Replacing residues one step at a time in a nanobody against propanediol dehydratase reactivation protein

The target is propanediol dehydratase reactivation protein from Enterobacteriaceae, possibly just one domain of it, and the binder is a nanobody. Both chains are numbered straight through from the first residue shown, so the binder's numbers don't follow an antibody scheme.

Target sequence: MESNHNLPAIVITTLGCHISEWQHVLLGIEEEGIPWVVQEQEAGEVIYQAWLAASRSPLLVGIACDREKLIVHYKNLPHQRRFLR

Starting nanobody, which is the first current lead: QVQLVESGGGLVQAGGSLRLSCAASGRTLSRYVMGWFRQAPGKERESVAAINLRDGNTHYADSVKGRFTISRDNSKNTVYLQMNSLKPEDTAVYYCAALDLTNIPTRADYDYWGQGTQVTVSS

Structure prediction before any mutation:
């Protein structure tokens, strides 16, 4: 069951991976009751894609991941967070 | 519909400068992200710089930080890429692209693309 995209949501971009490879991050988001939407792409630069996802998110939070790393970008904050697999 | 036209490309010696322009027609882009991309022969297209026109926030690829500046004209539907300290590695076709921030995300990243302008940096 996908998150309800009619509500403000975190935007998550996957780059050549399935979002299930990052299940622990998703579980944390769902435990906080935060809506999310996923867009899939075959390739891309993860840092740029996290920035772009944040630009698209009404919640000002964007996430991008590939098979090796996941980047969280908070719009209006001075840092990104990186998670390794 | 939005149409994007790049201009300002050309041949320049290493260390030189060029200013690319991307003129948009069809609608006002105040709720768009505008991006510059480049593609060199035999390589994949890569993002170079982007600007969120809603709030002015920018992003740069590491390879161009400090040398390239993306900007906009507040009175026009035009975005610029000032390219300074150019290197032969910057040789590519440069594309302007626009993403409507109100669209639901899809597989395609940007909604509109220009046809590209060639930048050649000679040593």
């Amino acid at each position: 069951m996908e998150s309800n995209h009619n509500l403000p949501a975190i935007v998550i971009t996957t780059l050549g991976c399935h979002i299930s490879e990052w299940q622990h991050v998703l579980l944390g988001i769902e435990e906080e009751g935060i809506p999310w939407v996923v867009q899939e792409q075959e390739a891309g630069e993860v840092i740029y894609q996290a920035w772009l996802a944040a630009s698209r998110s009404p919640l000002l939070v964007g996430i991008a991941c590939d098979r090796e790393k996941l980047i969280v970008h908070y719009k209006n904050l001075p840092h990104q967070r990186r998670f390794l697999r | 519909q939005v149409q994007l036209v790049e201009s300002g490309g050309g041949l320049v010696q290493a260390g030189g400068s060029l200013r690319l322009s991307c003129a948009a027609s069809g609608r006002t882009l105040s709720r768009y992200v505008m991006g510059w991309f480049r593609q060199a022969p035999g390589k994949e297209r890569e993002s170079v710089a982007a600007i969120n026109l809603r709030d002015g926030n920018t992003h740069y690829a590491d390879s161009v930080k400090g040398r390239f500046t993306i900007s906009r004209d507040n009175s026009k539907n035009t975005v610029y890429l000032q390219m300074n300290s150019l290197k032969p590695e910057d040789t590519a076709v440069y594309y302007c692209a626009a993403l409507d921030l109100t669209n639901i995300p899809t597989r395609a990243d940007y909604d509109y693309w220009g046809q590209g302008t060639q930048v050649t940096v000679s040593s």

The structures are computed, and the binding calls are read off the interfaces in those predicted structures, so nothing here has been measured.

The first step is serine in place of Val33, in CDR1. What this replacement does to predicted binding is weaken it, and by a lot. In the starting design, Val33 packs against Trp51 and Leu52 of the target. With serine, the model no longer settles on a reliable placement, so there are no new contacts to read. A likely reason is that serine is smaller and polar, a poor substitute for a greasy side chain facing a tryptophan and a leucine. The starting design stays the current lead.

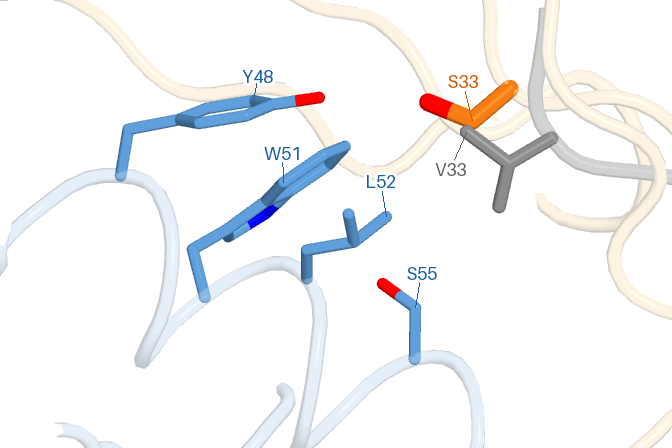
Serine in place of the binder's Val33, with the old side chain in gray, the new one in orange, and target residues Tyr48, Trp51, Leu52 and Ser55 in blue. Each close-up shows one of several predicted models, with close polar atoms joined by dashes; the text goes by what most predictions agree on, which may be fewer bonds.

Next come three replacements together: tryptophan in place of Asn52 and methionine in place of Thr58, both in CDR2, plus leucine in place of Asp109 in CDR3. The set is likely, relative to the current lead, strongly detrimental to binding the target. Before the change, Asn52 packs on the target's Trp51, Thr58 only grazes that same tryptophan, and Asp109 sits at the edge of contact with the target's Gln41. Afterwards the predicted complex is too uncertain to give contacts for any of them. All the newcomers are greasy, and two are much bulkier than what they replace, so crowding is a fair guess, but nothing here says which one does the damage. The lead is unchanged.

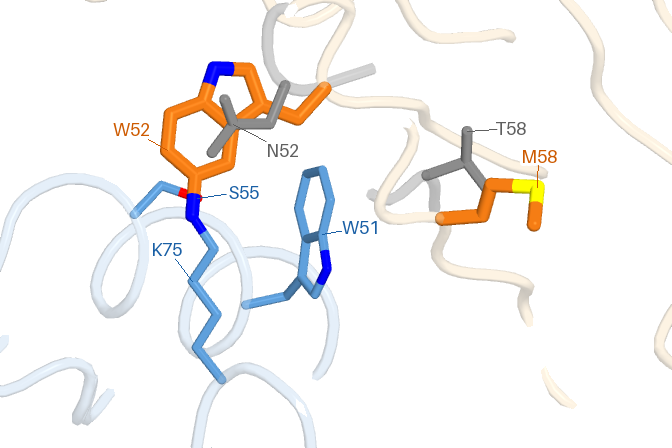
Tryptophan in place of the binder's Asn52 and methionine in place of Thr58, with target residues Trp51, Ser55 and Lys75.

The third step is valine in place of Leu99, in CDR3. Binding with this replacement is predicted to hold at about the level of the current lead. Leu99 packs on the target's Leu52 and Arg56, while the shorter valine keeps Leu52 and lets go of Arg56. Around it, the binder's Pro105 loses its packing on Gln39 and Arg56, while the binder's Phe37 picks up Tyr48 and Ile104 picks up Val11. Those gains may offset the losses. A tie doesn't displace the lead, so Leu99 stays.

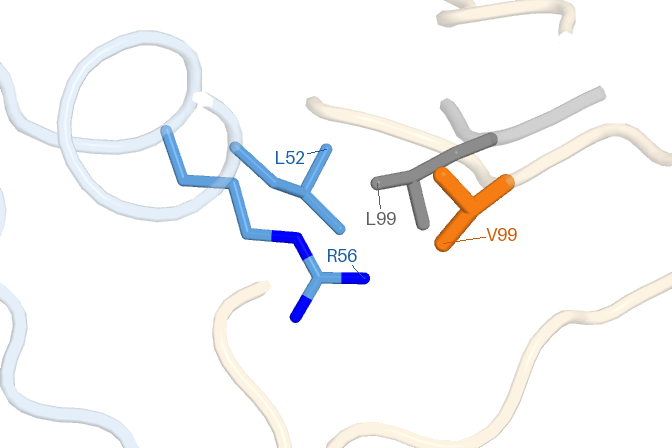
Valine in place of the binder's Leu99, with target residues Leu52 and Arg56.

Let's talk about proline in place of Asp55 and isoleucine in place of Asn57, both in CDR2, combined with valine in place of Leu101 in CDR3. Together they are expected to hurt binding to the target. In the current lead, Asp55 forms a salt bridge with the target's Lys75, Asn57 lightly touches Trp51 and Lys75, and Leu101 packs on Ser55 and Arg56. The new version has no dependable modelled placement. Proline carries no charge, so it can't replace the salt bridge, and that probably contributes. Still, three changes arrive at once and the blame can't be divided. The lead stays as it was.

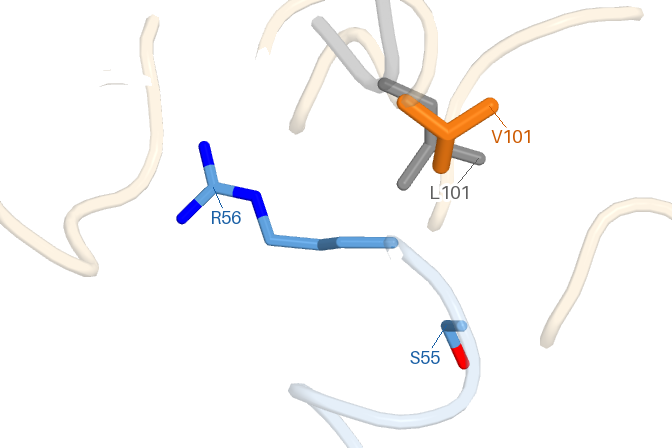
Valine in place of the binder's Leu101, with target residues Ser55 and Arg56.

Now a single replacement at one of those positions: aspartate in place of Asn57. With it, the binder likely ranks above the current lead. Asn57 makes only marginal contact with the target's Trp51 and Lys75. Asp57 packs on Trp51, hydrogen-bonds to it, and forms a salt bridge with Lys75. The simplest reading is charge: a negative side chain suits a spot beside a lysine, and Asp55 already pairs with that same lysine. The binder's Pro105 also gains packing on the target's Val37. Asp57 is carried forward, and this version is the new current lead.

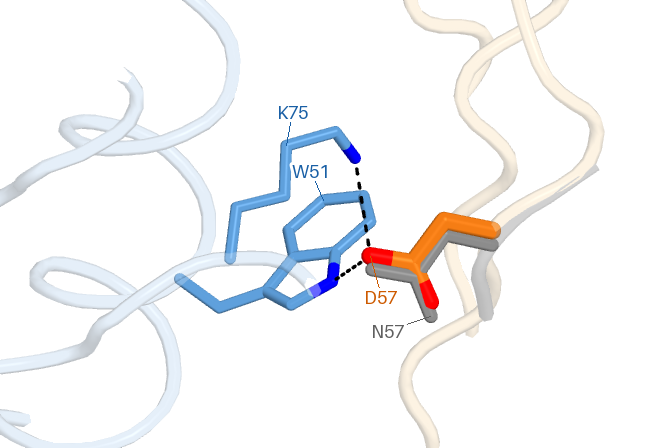
Aspartate in place of the binder's Asn57, with target residues Trp51 and Lys75.

The next step is alanine in place of Asn103, in CDR3. What it does to predicted binding is leave it roughly as is. Asn103 has only a marginal contact with the target's Arg56, and so does alanine, which suggests that the polar end of the asparagine side chain isn't earning much here. The one other difference is that Pro105 drops its packing on the target's Val37, with no visible cost. Asn103 stays in the lead.

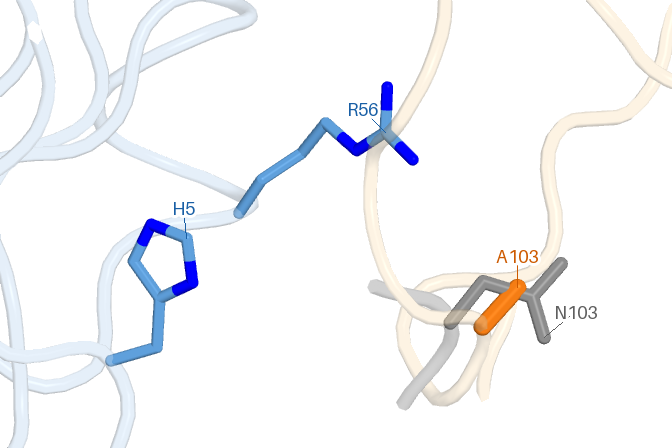
Alanine in place of the binder's Asn103, with target residues His5 and Arg56.

Then tryptophan in place of Tyr110, near the end of CDR3. This replacement is likely, relative to the current lead, close to neutral for binding the target. Tyr110 hydrogen-bonds to the target's Tyr48. Trp110 gives that up and packs on Leu52 instead, so one large aromatic side chain swaps a polar contact for a greasy one. Elsewhere in the loop, Ile104 gains packing on Val11 and Gln39, while Arg107 loses a backbone hydrogen bond to Arg56. The trade looks roughly even, and the lead keeps Tyr110.

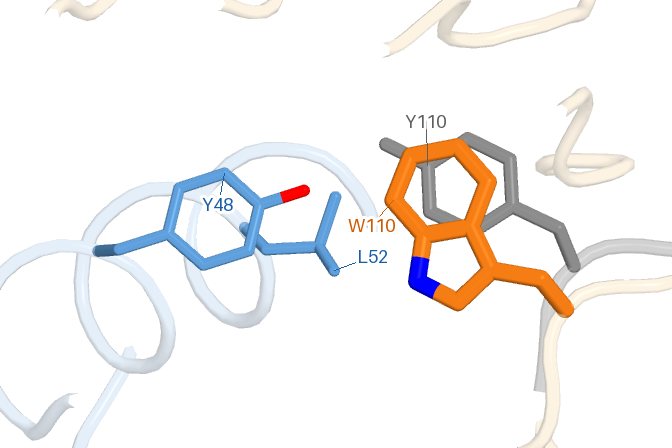
Tryptophan in place of the binder's Tyr110, with target residues Tyr48 and Leu52.

The following step takes glycine in place of Asp55, asparagine in place of Asp57 (back to the starting residue) and valine in place of Leu101. Binding with this trio is predicted to worsen badly. Gly55 has no lasting contact with the target, so the salt bridge to Lys75 is gone. Asn57 still hydrogen-bonds to Trp51 and packs on it, but its salt bridge to Lys75 goes too. Val101 keeps Ser55 and loses Arg56. Removing both negative charges beside the lysine is the likeliest problem, though the change at 101 and some reshuffling in CDR3 come along with it. The current lead stands.

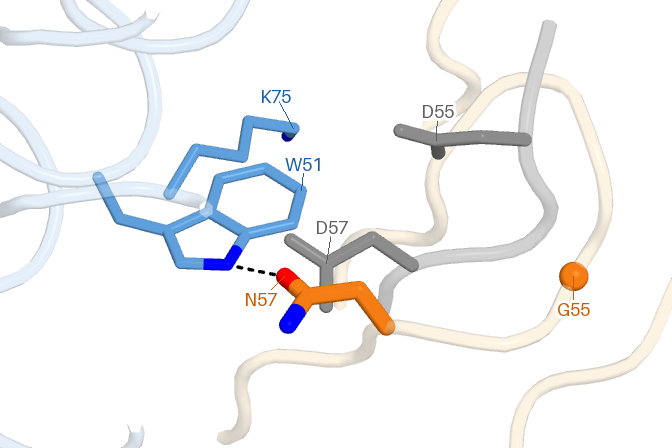
Asparagine in place of the binder's Asp57 and glycine in place of Asp55, with target residues Trp51 and Lys75.

Let's talk about leucine in place of His59, in CDR2. It is predicted to hurt binding to the target. His59 packs on the target's Ile47, Tyr48 and Trp51, and leucine keeps the last two but loses Ile47. Two other binder residues gain something, Ala50 on Tyr48 and Tyr110 on Leu52, and that evidently doesn't make up for it. Leucine is greasy but has no aromatic ring, which may matter next to a tyrosine and a tryptophan. His59 stays.

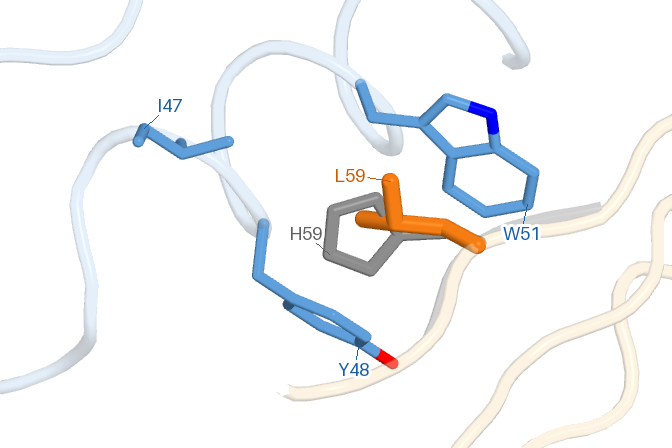
Leucine in place of the binder's His59, with target residues Ile47, Tyr48 and Trp51.

Back to position 110, this time with leucine in place of Tyr110. With this replacement, the binder likely ranks far below the current lead. The hydrogen bond to the target's Tyr48 disappears, and Leu110 only brushes that residue. The whole modelled pose also moves: Asp57 no longer packs on Trp51, Leu99 comes off Arg56, and Leu101 comes off Ser55. Since tryptophan at this position roughly holds while leucine doesn't, an aromatic ring seems to be what counts, more than greasiness alone. Tyr110 remains in the lead.

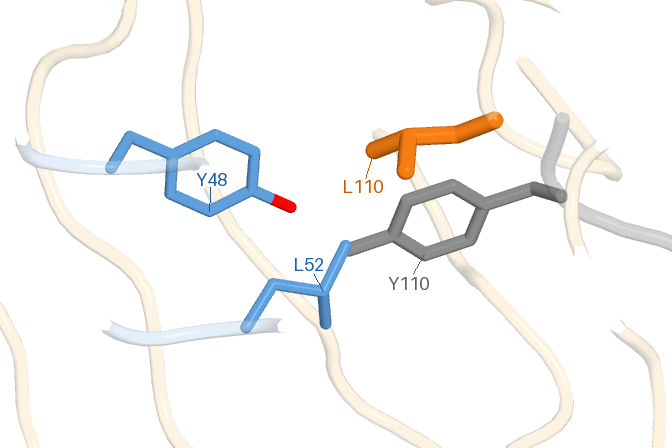
Leucine in place of the binder's Tyr110, with target residues Tyr48 and Leu52.

The next step is alanine in place of Pro105, in CDR3. What this does to predicted binding is leave it about where it was. Pro105 packs on the target's Val11 and Val37, whereas the smaller alanine has no steady contact at all. Losing that packing without a penalty suggests the proline side chain contributes little. The lead is unchanged and keeps its proline.

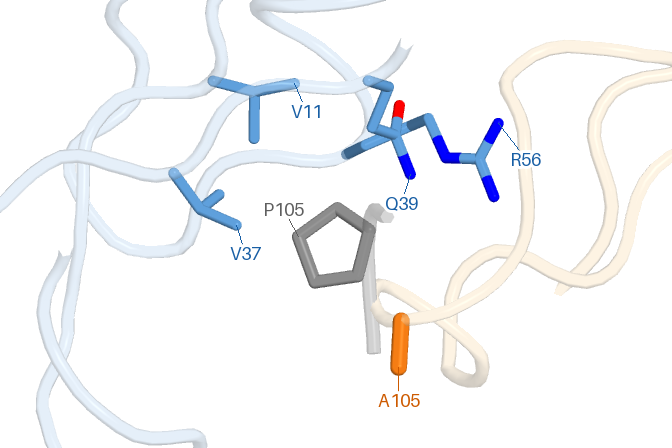
Alanine in place of the binder's Pro105, with target residues Val11, Val37, Gln39 and Arg56.

Another trio follows: aspartate in place of Ala50 in CDR2, with tyrosine in place of Leu99 and aspartate in place of Ala108 in CDR3. The set is likely, relative to the current lead, severely detrimental to binding the target. Ala50 packs on the target's Trp51, Leu99 on Leu52 and Arg56, and Ala108 on Gln41, with a backbone hydrogen bond from Ala108 to Gln39 as well. None of this can be traced afterwards, because the model has no trustworthy placement. Putting charges where two small, uncharged side chains sat against the target is a plausible cause, but the steps aren't separated. The lead stays.

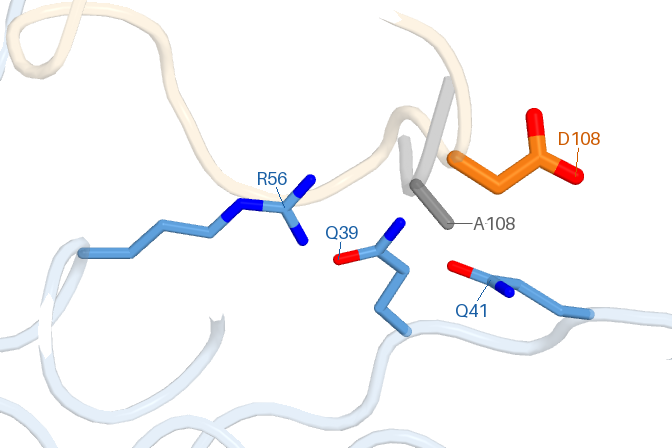
Aspartate in place of the binder's Ala108, with target residues Gln39, Gln41 and Arg56.

Position 33 comes up again, now with phenylalanine in place of Val33. Binding with this replacement is predicted to worsen greatly. The valine's packing on the target's Trp51 and Leu52 is lost from view, as the predicted complex becomes unreliable. Phenylalanine is greasy, so polarity can't be the complaint this time. It is much larger than valine, and the likely reading is that this spot has limited room. Val33 stays in the current lead.

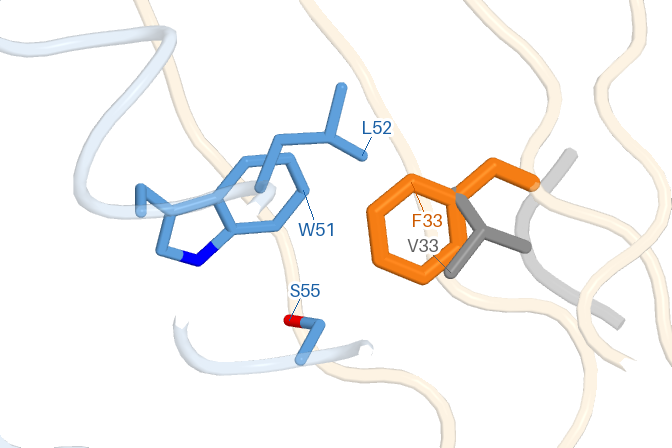
Phenylalanine in place of the binder's Val33, with target residues Trp51, Leu52 and Ser55.

Let's talk about threonine in place of Leu99, isoleucine in place of Leu101 and phenylalanine in place of Tyr110, all in CDR3. As a set, they are predicted to help binding to the target. Thr99 swaps packing on Leu52 and Arg56 for a hydrogen bond to Arg56. Ile101 keeps Arg56 but not Ser55. Phe110 gives up the hydrogen bond to Tyr48 and packs on Tyr48 and Leu52 instead. The backbones of Asp100 and Asn103 also gain hydrogen bonds to Arg56, while Arg107 loses its own. Phe110 keeps the aromatic ring, which fits the earlier results there, but no single replacement can claim the gain. All three are carried forward alongside Asp57 in the new current lead.

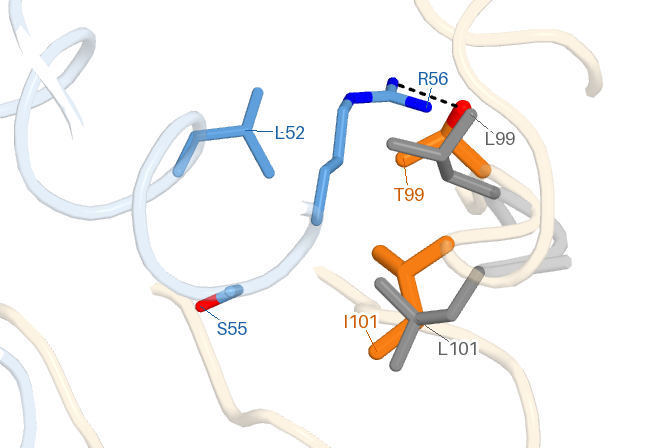
Isoleucine in place of the binder's Leu101 and threonine in place of Leu99, with target residues Leu52, Ser55 and Arg56.

From this lead, the next step puts valine in place of Ile51 and threonine in place of Asp55 in CDR2, and tryptophan in place of Asp100 in CDR3. With these replacements, the binder likely ranks far below the current lead. Ile51 is only a near neighbor of the target's Trp51, Asp55 holds its salt bridge with Lys75, and the backbone of Asp100 hydrogen-bonds to Arg56. The new model gives no placement worth interpreting. Threonine has no charge to offer the lysine, which is one likely factor, though the much bulkier tryptophan may be another. Nothing is carried forward.

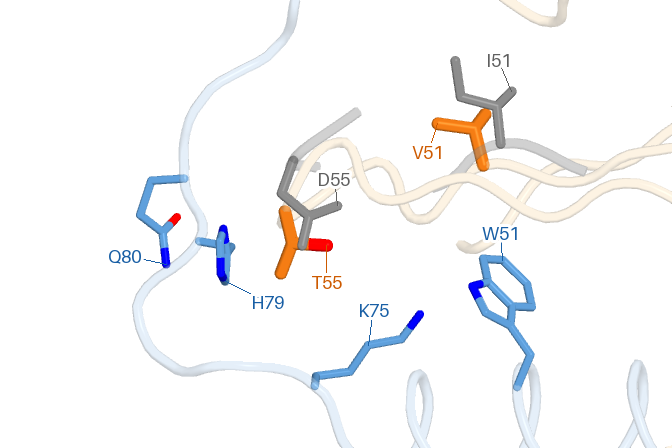
Threonine in place of the binder's Asp55 and valine in place of Ile51, with target residues Trp51, Lys75, His79 and Gln80.

Then aspartate in place of Ile104, in CDR3. What it does to predicted binding is weaken it drastically. Ile104 packs on the target's Val11, Val37 and Gln39, while Asp104 finds no steady partner. The loss spreads, too: the backbone hydrogen bonds from Asp100 and Asn103 to Arg56 go, along with the one from Pro105 to Gln39. A charged side chain in place of a greasy one facing two valines is the likely trouble. Ile104 stays in the lead.

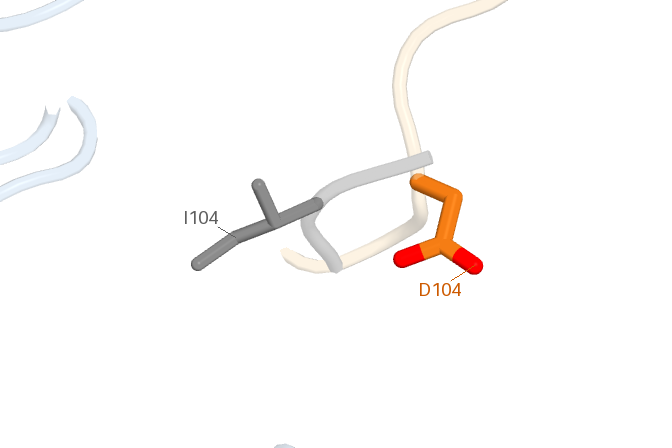
Aspartate in place of the binder's Ile104, with the old binder laid onto the new pose and no target residue close enough to be drawn.

Three CDR3 replacements come next: isoleucine in place of Thr99, aspartate in place of Asn103 and valine in place of Ile104. Together they are likely, relative to the current lead, about neutral for binding the target. Ile99 trades the hydrogen bond to Arg56 for packing on Leu52 and Arg56. Asp103 keeps the backbone hydrogen bond to Arg56, and Val104 still packs on Val11, Val37 and Gln39. Valine is nearly as greasy as isoleucine, so its contacts surviving makes sense. The lead is left as it was.

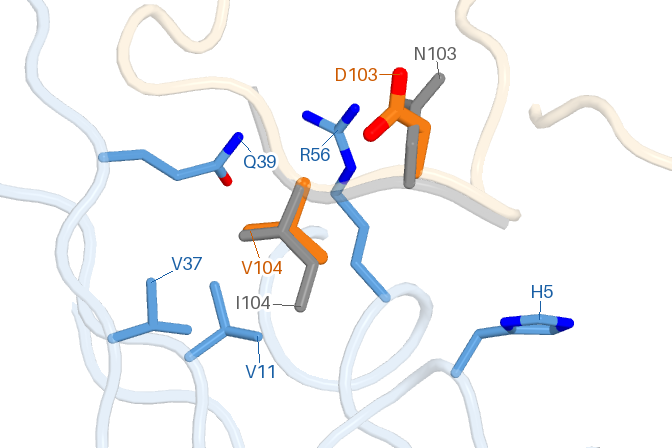
Valine in place of the binder's Ile104 and aspartate in place of Asn103, with target residues His5, Val11, Val37, Gln39 and Arg56.

The next step is glycine in place of Pro105. Binding with this replacement is predicted to improve. The backbone hydrogen bond from position 105 to the target's Gln39 survives, as it doesn't depend on the side chain. Nearby, Arg107 gains a backbone hydrogen bond to Gln39 and a salt bridge with Glu42, and the backbone of Ala108 gains a hydrogen bond to Arg56. In exchange, Asp100 and Asn103 lose their backbone hydrogen bonds to Arg56, and Ile104 comes off Val11. The new pairing of opposite charges at Arg107 probably helps. Gly105 is carried forward.

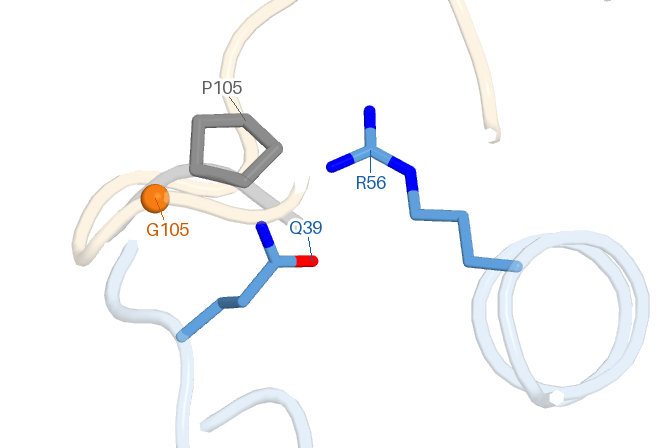
Glycine in place of the binder's Pro105, with target residues Gln39 and Arg56.

That version is the best design overall, and it is predicted to be far better than the starting one. It carries Asp57, Thr99, Ile101, Gly105 and Phe110.

Best design: QVQLVESGGGLVQAGGSLRLSCAASGRTLSRYVMGWFRQAPGKERESVAAINLRDGDTHYADSVKGRFTISRDNSKNTVYLQMNSLKPEDTAVYYCAATDITNIGTRADFDYWGQGTQVTVSS

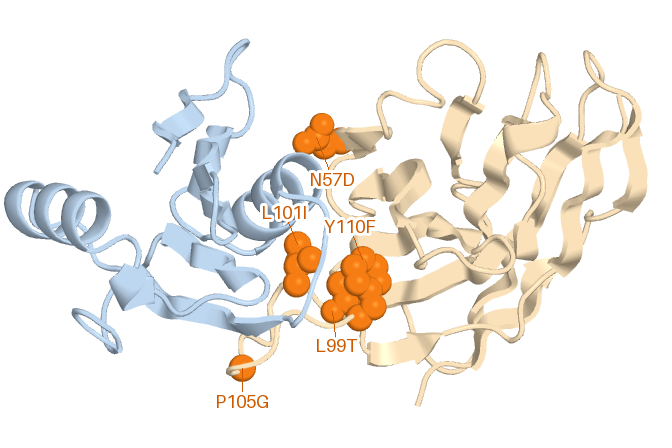
The whole final complex, with the target in pale blue, the binder in pale orange, and the side chains that differ from the start as orange spheres.

So what does this target want from a binder? The predictions favor a greasy, fairly compact side chain at position 33, against the target's Trp51 and Leu52: valine is kept, while serine and phenylalanine both fail badly. Beside it, His59 looks better than leucine against Ile47, Tyr48 and Trp51.

Near the target's Lys75, they favor negative charge. Aspartate at 57 is the clearest case, since it helps on its own. Aspartate at 55 looks worth keeping too, though every replacement there came with others.

Position 110 calls for an aromatic ring against Tyr48 and Leu52. Tyrosine and tryptophan come out about level, phenylalanine sits in the best design, and leucine does badly. Position 104 wants a greasy side chain: isoleucine is kept, valine is tolerated within a group, and aspartate is ruinous.

Other parts of CDR3 are more forgiving. Position 99 accepts leucine or valine, with threonine and isoleucine also fine in groups, and position 103 seems to matter little. Position 105 doesn't need its proline side chain, and glycine there comes with the Arg107 pairing to Glu42. At 101, leucine and isoleucine both appear in leads, while valine appears only in groups that fail, so its own effect is unknown.

What to avoid, on these predictions, is charge or excess bulk where the binder meets the target's greasy residues, and loss of the negative charges facing Lys75. The groups that fail at positions 50, 52, 58, 100, 108 and 109 urge caution there, but they can't say which replacement is at fault.